Antibody Fv variants against pea TIC22

The target is chloroplastic protein TIC 22 (TIC22) from Pisum sativum.

Target sequence: ATLTPNHVAKSLAGTSVYTVSNSDNEFVLMSDAEGAKSIGLLCFRQEDAEAFLAQVRSRKKEFRGGAKVVPITLDQVYMLKVEGIAFRFLPDPVQIKNALELRAANRGSFDGVPVFQSDLLVVKKKNKRYCPVYFSKEDLEYELSKVSRSSKGVGVSQHIMVGSFEDVLKKMELSEKSSGWEDLVFIPPGKKHSQHMQEVIA

Starting Fv, numbered sequentially along each chain: VH: EVQLVQSGAEVKKPGESLKISCKGSGYSFTKYVLGWVRQMPGKGLDWIGIIYPGDSYTTYSPSFQGQVTMSVDKSITTAYLQWNSLKASDTAMYYCARLSEFDFWGMDVWGQGTLVTVSS VL: DIQMTQSPSSLSASVGDRVTITCRASQGIGQWLAWYQQKPEKAPKSLIYYAYTEQRGVPSRFSGSGSGTDFTLTISSLQPEDFATYYCQQYGSWPKTFGQGTKLEIK

Computed backbone of the complex, before any changes:
Amino acid sequence: ATLTPNHVAKSLAGTSVYTVSNSDNEFVLMSDAEGAKSIGLLCFRQEDAEAFLAQVRSRKKEFRGGAKVVPITLDQVYMLKVEGIAFRFLPDPVQIKNALELRAANRGSFDGVPVFQSDLLVVKKKNKRYCPVYFSKEDLEYELSKVSRSSKGVGVSQHIMVGSFEDVLKKMELSEKSSGWEDLVFIPPGKKHSQHMQEVIA
Amino acid sequence: EVQLVQSGAEVKKPGESLKISCKGSGYSFTKYVLGWVRQMPGKGLDWIGIIYPGDSYTTYSPSFQGQVTMSVDKSITTAYLQWNSLKASDTAMYYCARLSEFDFWGMDVWGQGTLVTVSS
Amino acid sequence: DIQMTQSPSSLSASVGDRVTITCRASQGIGQWLAWYQQKPEKAPKSLIYYAYTEQRGVPSRFSGSGSGTDFTLTISSLQPEDFATYYCQQYGSWPKTFGQGTKLEIK
């Protein structure tokens, strides 16, 4: 038995992304490169969604009076994806830069939404193991500095692993219970992991 | 396969009219946007304008406003760039390119180009 | 109109080299920057859009970075087929504008 969609969605709770809706509160969709699907654009930064809204308004007059940027949480996005809605993420460019710096020098690009993790940050609470996965490298670095204070001479970035949010989700969806993948929890930008864990593990 | 195929090279004299074409295939023509780009001999790329085939809405770069006309024929999935009276300074390579509906992906597919030569 | 200035205007490099080309906008354009490759007598080919996103089918040795006014195209290990002219283009403000190009030649 693989992890349920509700379990995966719960691991994503609390993280907001931004998209554009029309006056009927429907997502503004665009065709993919092949024309096979309609895709909703999801921005990790609000300013990127505002920039996209400006393009939408300049293109079609029916959007000028009612189109707007709206927030949506990743758990809601995940459930819509399960229902067959196609989305494309626009990552925070700071996090793309962070991901590129962590990759080997001979790799040139990063595909997908960066996520960051450290094997030094595992939280055990009530006999359950939680592995925090961050959308912000800076937030992870802050938490690592608190854990490795007595070993200041060791490079903090040596303990940071980077991956693709999309790949992590695929692995979670294909994983059996007790594989360890059920222990992941995604930490929103700007939140400390202890605060977030209190809010989602109730 | 998504393709843009342009009409062949043209040799013209100043004052003559010209209409060059760009035929799209392999995609839903009215769901994407087409742009036109000029490249003068030995020079870089100049933006001419964009046309939305679905409703024929056009937007021109200020330096090209009134100088050329963009149009489409949806029934044959073809876009056109037209001059009423060519000048020698119109000598250039002209490209059409596809853009996403809201101009998100930039120009993802380009035509092969049409060389226009205007000389006395 | 937003002026796009590329540096250098030309450079020579050897196969295997790491190459960096820069592009500066005269005012902020957010992430609305694309990179194109053009070989002699060929149409341009899209490489990067939205400053850092690789176009489909583009080799992973190409990468883009930057935001606001300063942008960089990097080729991590130059291949023989990479000798071409590279253009940046902003599409965040109308009219869209191109940089003047950077010609990359074999050393």

All structures and outcomes here are model predictions, so experiments might show something different.

The first variant, heavy-chain F102→M / light-chain T53→Y, ranks far worse than the starting design, which remains the template for further edits. In the template, heavy-chain F102 in CDR-H3 sits against target V28, M30, F52, V56, R59 and F63, a mostly hydrophobic patch, while light-chain T53 in CDR-L2 only grazes target R88. The variant cannot be placed reliably on the target. Losing the aromatic ring is a plausible cause, though the bulky new tyrosine could also contribute.

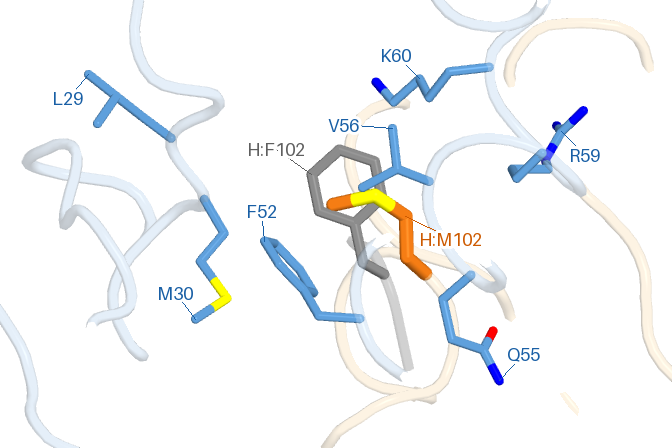
Heavy-chain F102→M with target M30, F52 and V56, showing the old side chain in gray, the new one in orange and target residues in blue. Only one of the repeated predictions is pictured each time, with dashes for its possible hydrogen bonds; some don't hold up in repeat predictions, and the text doesn't count them.

Heavy-chain K31→T / light-chain Q31→F is far inferior by the score. Heavy-chain K31 in CDR-H1 only brushes target S31, whereas light-chain Q31 in CDR-L1 rests on target P93. No dependable complex emerges after the change. A phenylalanine may be too large beside that proline, but the two edits cannot be separated.

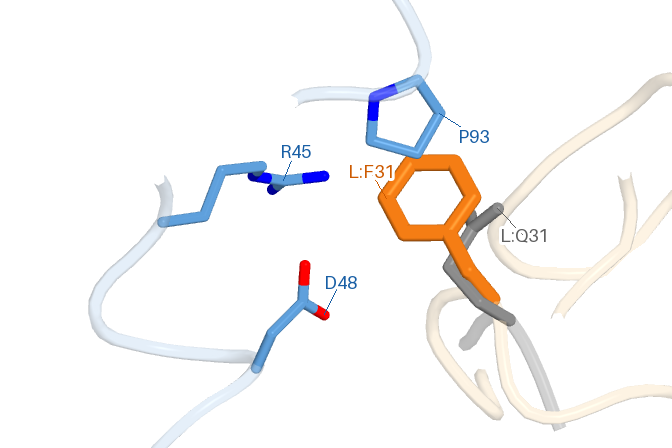
Light-chain Q31→F with target R45, D48 and P93.

With heavy-chain Y32→A / light-chain T53→G, the ranking is about level, and the template stays. Heavy-chain Y32 in CDR-H1 gives up its packing against target S31 and its hydrogen bonds to the backbone of target D32 and G35. Neither small replacement keeps a steady contact. Elsewhere some packing is lost, while heavy-chain W105 gains a hydrogen bond to the target S31 backbone and light-chain S67 meets target P93. Both original side chains seem dispensable, perhaps because other contacts compensate.

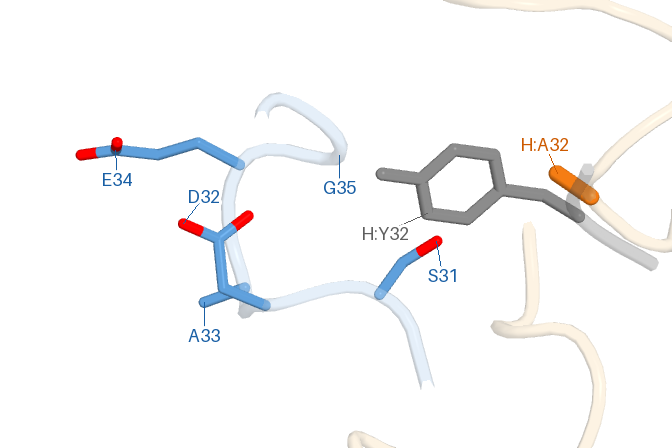
Heavy-chain Y32→A with the target loop from S31 to G35.

Light-chain Q31→T / T53→S ranks better and becomes the template. The threonine keeps the contact with target P93 using a shorter side chain, and the serine turns a marginal touch on target R88 into a hydrogen bond. Farther away, target R59 gains a hydrogen bond with heavy-chain Y52 and a salt bridge with heavy-chain D103, and heavy-chain W105 bonds to the target S31 backbone. Small polar residues may let the whole Fv settle more favorably, although neither edit can take the credit alone.

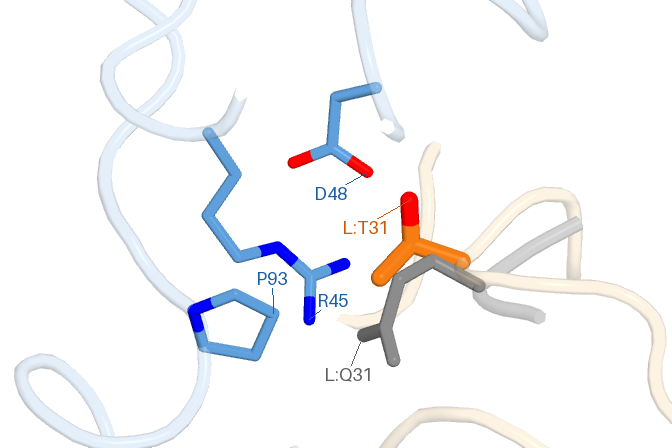
Light-chain Q31→T with target R45, D48 and P93.

The single edit heavy-chain W105→Y is far superior by the score and is carried forward. This CDR-H3 tryptophan lies against target M30, D32 and I39 and hydrogen-bonds to the target S31 backbone. Tyrosine keeps all of that except target I39, and adds both packing and a backbone hydrogen bond at target A33. Heavy-chain Y32 and R98 lose their bonds to the same loop. The smaller ring with its hydroxyl probably suits a site where a methionine lies next to available backbone groups.

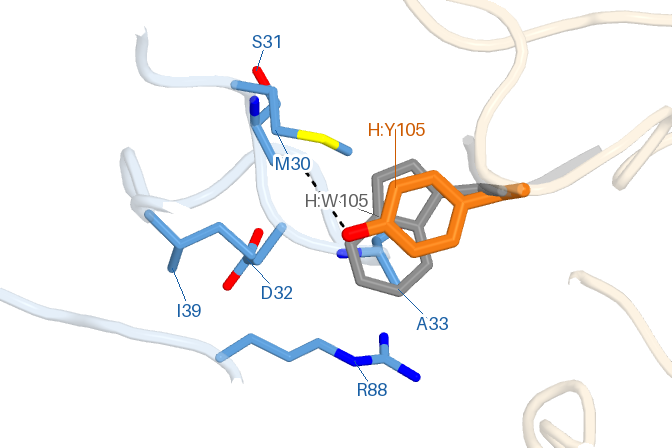
Heavy-chain W105→Y with target M30, S31, D32, A33 and I39.

Heavy-chain D103→I ranks far worse. The template's aspartate, in CDR-H3, forms a salt bridge with target R59, and with isoleucine there the Fv finds no convincing position. Since this is the only edit, the position clearly matters to the prediction. The likely cost is the lost charge pairing, though a branched hydrophobic residue could also distort the loop.

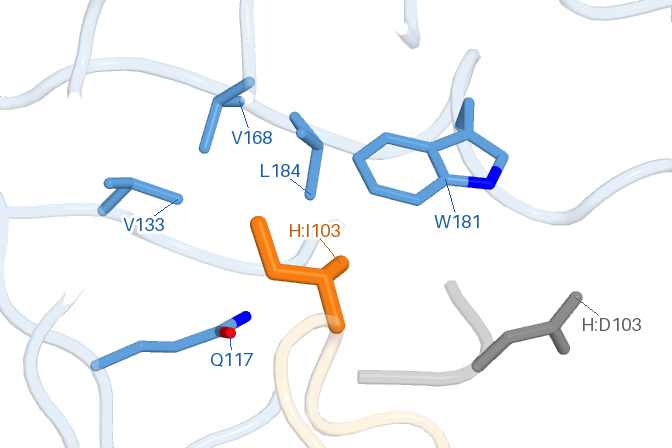
Heavy-chain D103→I, with the template overlaid on the variant's pose and target Q117, V133 and W181 drawn.

For heavy-chain V33→Q / light-chain T31→N / light-chain K96→D, the result is a far worse rank. Heavy-chain V33 in CDR-H1 has no steady target contact, light-chain T31 touches target P93, and light-chain K96 in CDR-L3 holds a positive charge near target R59. Reversing that charge looks favorable on paper, yet the variant has no trustworthy docked structure. The contacts do not reveal which edit is responsible.

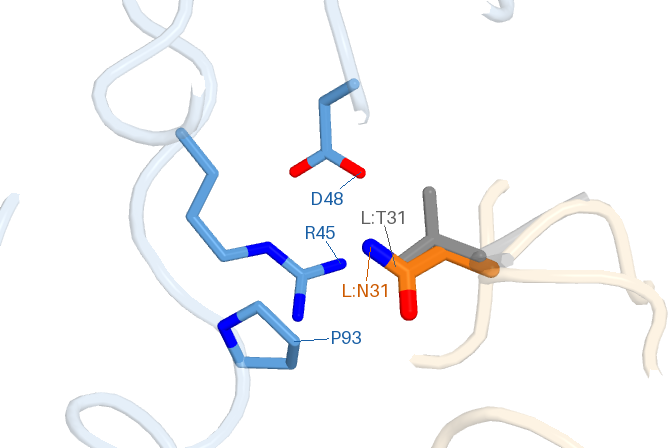
Light-chain T31→N with target R45, D48 and P93.

On its own, heavy-chain F102→I is far inferior to the template by the score. Phenylalanine spans target V28, M30, F52, V56 and R59, while isoleucine reaches only F52 and V56. Heavy-chain Y105 also loses its hydrogen bonds to the target backbone, and new ones from heavy-chain K31 and Y32 do not make up the difference. Hydrophobicity alone appears insufficient here: the patch seems to need a broad ring that bridges the target's loop and helix.

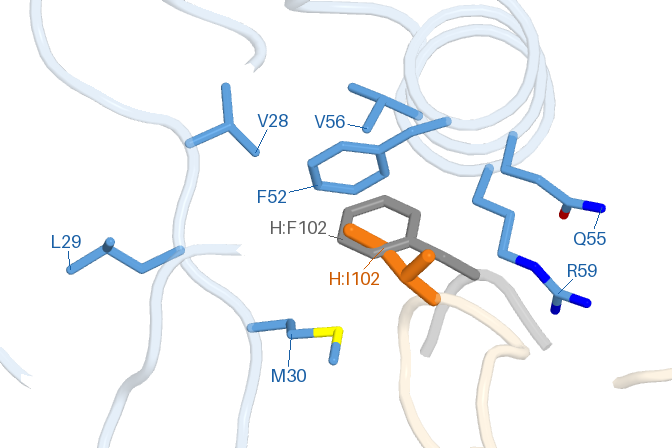
Heavy-chain F102→I with target V28, M30, F52 and V56.

Heavy-chain Y32→Q / light-chain Y50→V / light-chain R56→Y ranks slightly worse and is set aside. The glutamine, like the tyrosine before it, only skims the target loop. In CDR-L2, the valine still reaches target L90, but replacing the arginine removes a salt bridge to target E34. The pose shifts, so that heavy-chain D55 pairs with target R59 and K61, while heavy-chain E101 and D103 lose their bridges to target K60 and R59, respectively. This exchange of charge pairs may explain why the penalty is small.

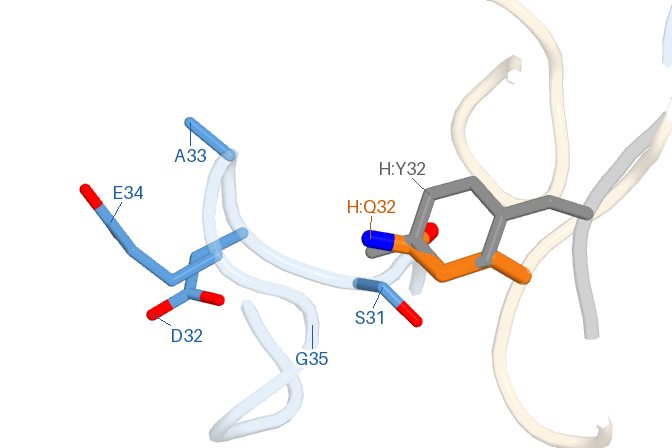
Heavy-chain Y32→Q with target S31, A33, E34 and G35.

The variant heavy-chain V33→F / Y52→W / F102→I ranks far worse. It enlarges a valine with no steady contact, replaces the CDR-H2 tyrosine that bonds to target R59, and removes the ring from the hydrophobic patch. Its placement on the target is uncertain. The isoleucine is already very costly alone, so little can be inferred about the other two edits.

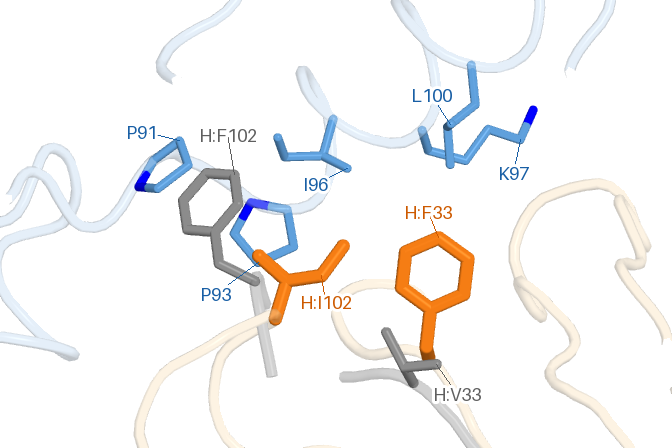
Heavy-chain F102→I / V33→F, with the template overlaid on the variant's pose and target P91, P93 and I96 drawn.

Heavy-chain V33→W / light-chain E54→L / light-chain K96→Y is slightly superior by the score and takes over as the template. The tryptophan reaches target R59, lying against it and hydrogen-bonding to its backbone. The tyrosine replaces a like charge near that same arginine with a hydrogen bond. In CDR-L2, the leucine gives up the glutamate's hydrogen bond to target S109 and hardly meets it. Better surroundings for the arginine may outweigh that loss, but the individual effects are unresolved.

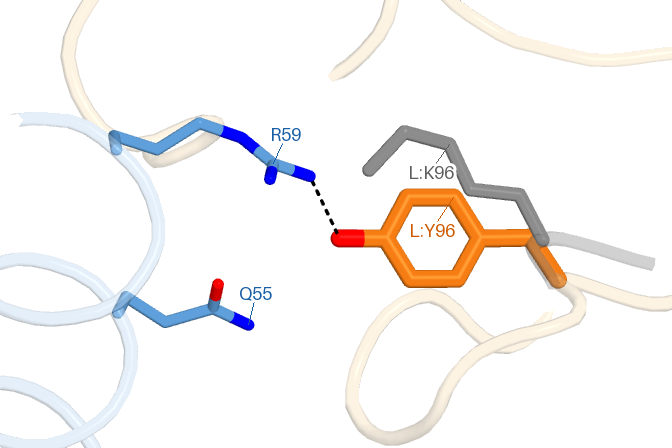
Light-chain K96→Y with target Q55 and R59.

With heavy-chain W33→V / Y105→T, the design ranks far worse. The edits remove the tryptophan against target R59 and the tyrosine along target M30 to A33, and no reliable binding mode is predicted. Earlier templates dock with valine at heavy-chain 33, so suspicion falls mainly on the threonine, which is probably too short to cover the loop.

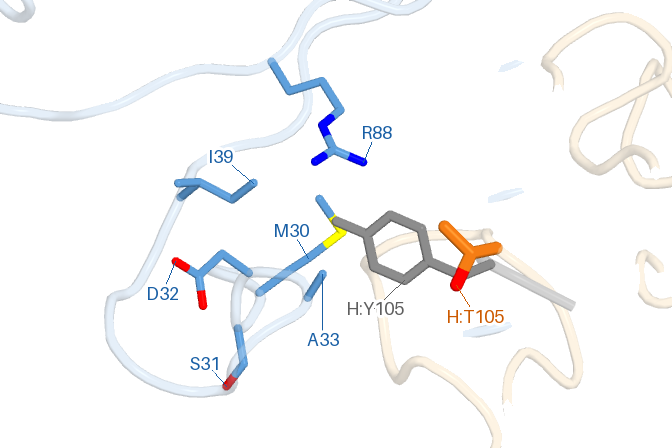
Heavy-chain Y105→T with target M30, S31, D32 and A33.

Heavy-chain I50→F leaves the rank essentially unchanged and is not kept. This CDR-H2 isoleucine makes only glancing contact with target R59, and phenylalanine makes no steady contact at all. Among other small rearrangements, heavy-chain D55 gains a salt bridge to target K61 while light-chain R56 loses its bridge to target E34. The position appears peripheral enough to accept either side chain.

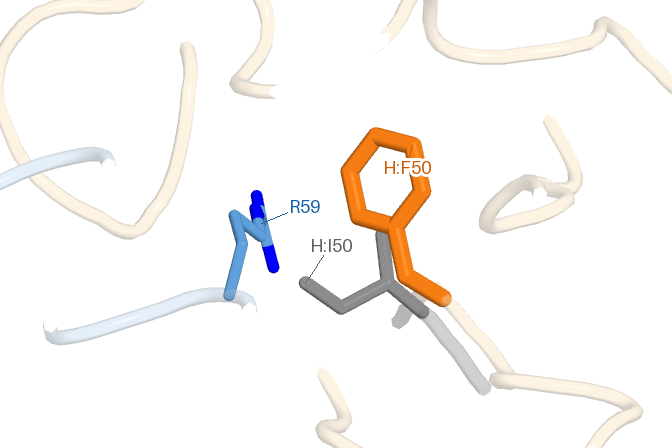
Heavy-chain I50→F with target R59.

Heavy-chain E101→Q / heavy-chain F104→W / light-chain Y52→F comes out far inferior by the score. In the template, heavy-chain E101 touches target M30 and bonds to the target S31 backbone, and heavy-chain F104 nestles among target M30, L41, R88 and L90. Light-chain Y52 in CDR-L2 covers target P91, P93 and I96 and bonds to the P91 backbone. Each edit looks conservative, yet together they leave no well-defined complex. The lost charge, the larger ring or the missing hydroxyl could each be involved.

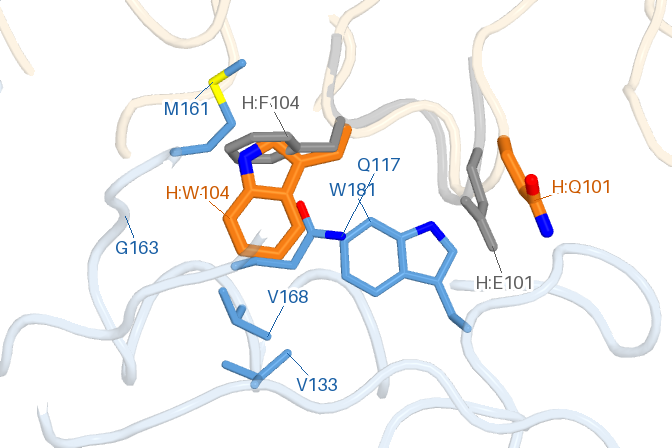
Heavy-chain F104→W / E101→Q, with the template overlaid on the variant's pose and target Q117, V133 and W181 drawn.

Heavy-chain W33→V / E101→M ranks far worse than the template. It takes away the tryptophan on target R59 and the glutamate that bonds to the target S31 backbone, and the resulting pose is too uncertain to interpret. Both variants that replace heavy-chain E101 fare badly, which suggests a role for its carboxylate, although neither changes it alone.

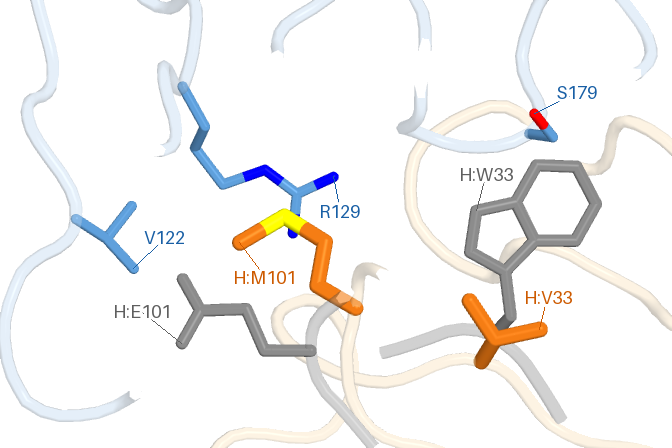
Heavy-chain E101→M / W33→V, with the template overlaid on the variant's pose and target V122, R129 and S179 drawn.

The best design overall carries heavy-chain V33→W / W105→Y and light-chain Q31→T / T53→S / E54→L / K96→Y. It ranks far better than the start, and its interface is predicted with confidence.

Final Fv: VH: EVQLVQSGAEVKKPGESLKISCKGSGYSFTKYWLGWVRQMPGKGLDWIGIIYPGDSYTTYSPSFQGQVTMSVDKSITTAYLQWNSLKASDTAMYYCARLSEFDFYGMDVWGQGTLVTVSS VL: DIQMTQSPSSLSASVGDRVTITCRASQGIGTWLAWYQQKPEKAPKSLIYYAYSLQRGVPSRFSGSGSGTDFTLTISSLQPEDFATYYCQQYGSWPYTFGQGTKLEIK

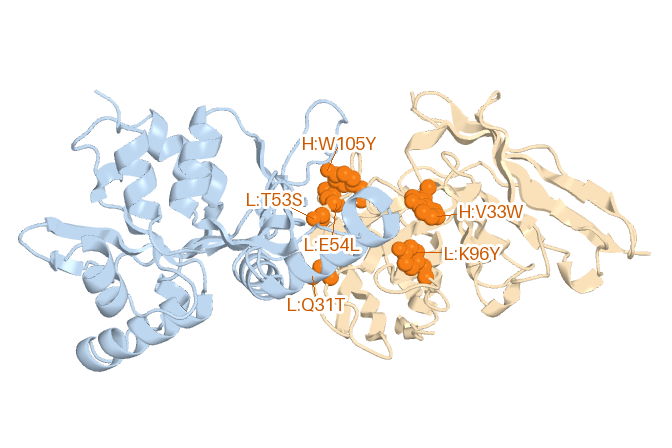
The final complex, with the target in pale blue, the Fv in pale orange and side chains that differ from the start as orange spheres.

Against TIC22, the predictions favor an interface centered on heavy-chain positions 101 to 105. The clearest preferences, each supported by a single edit, are heavy-chain F102 across the hydrophobic patch around target M30, F52 and V56, acidic heavy-chain D103 opposite target R59, and heavy-chain Y105 bonding to the backbone of target S31 and A33. Combined edits suggest, less firmly, keeping acidic heavy-chain E101, aromatic heavy-chain F104 by target L41 and L90, and light-chain Y52 over target P91 and P93.

Around that core, the predictions favor small polar residues at light-chain 31 and 53, facing target P93 and R88. They also lean toward surrounding target R59 with aromatic residues that can hydrogen-bond, as heavy-chain W33 and light-chain Y96 do. Heavy-chain 32 and 50 appear more tolerant. What the predictions disfavor is trading the CDR-H3 rings for nonaromatic side chains, or that loop's contacting acids for neutral residues.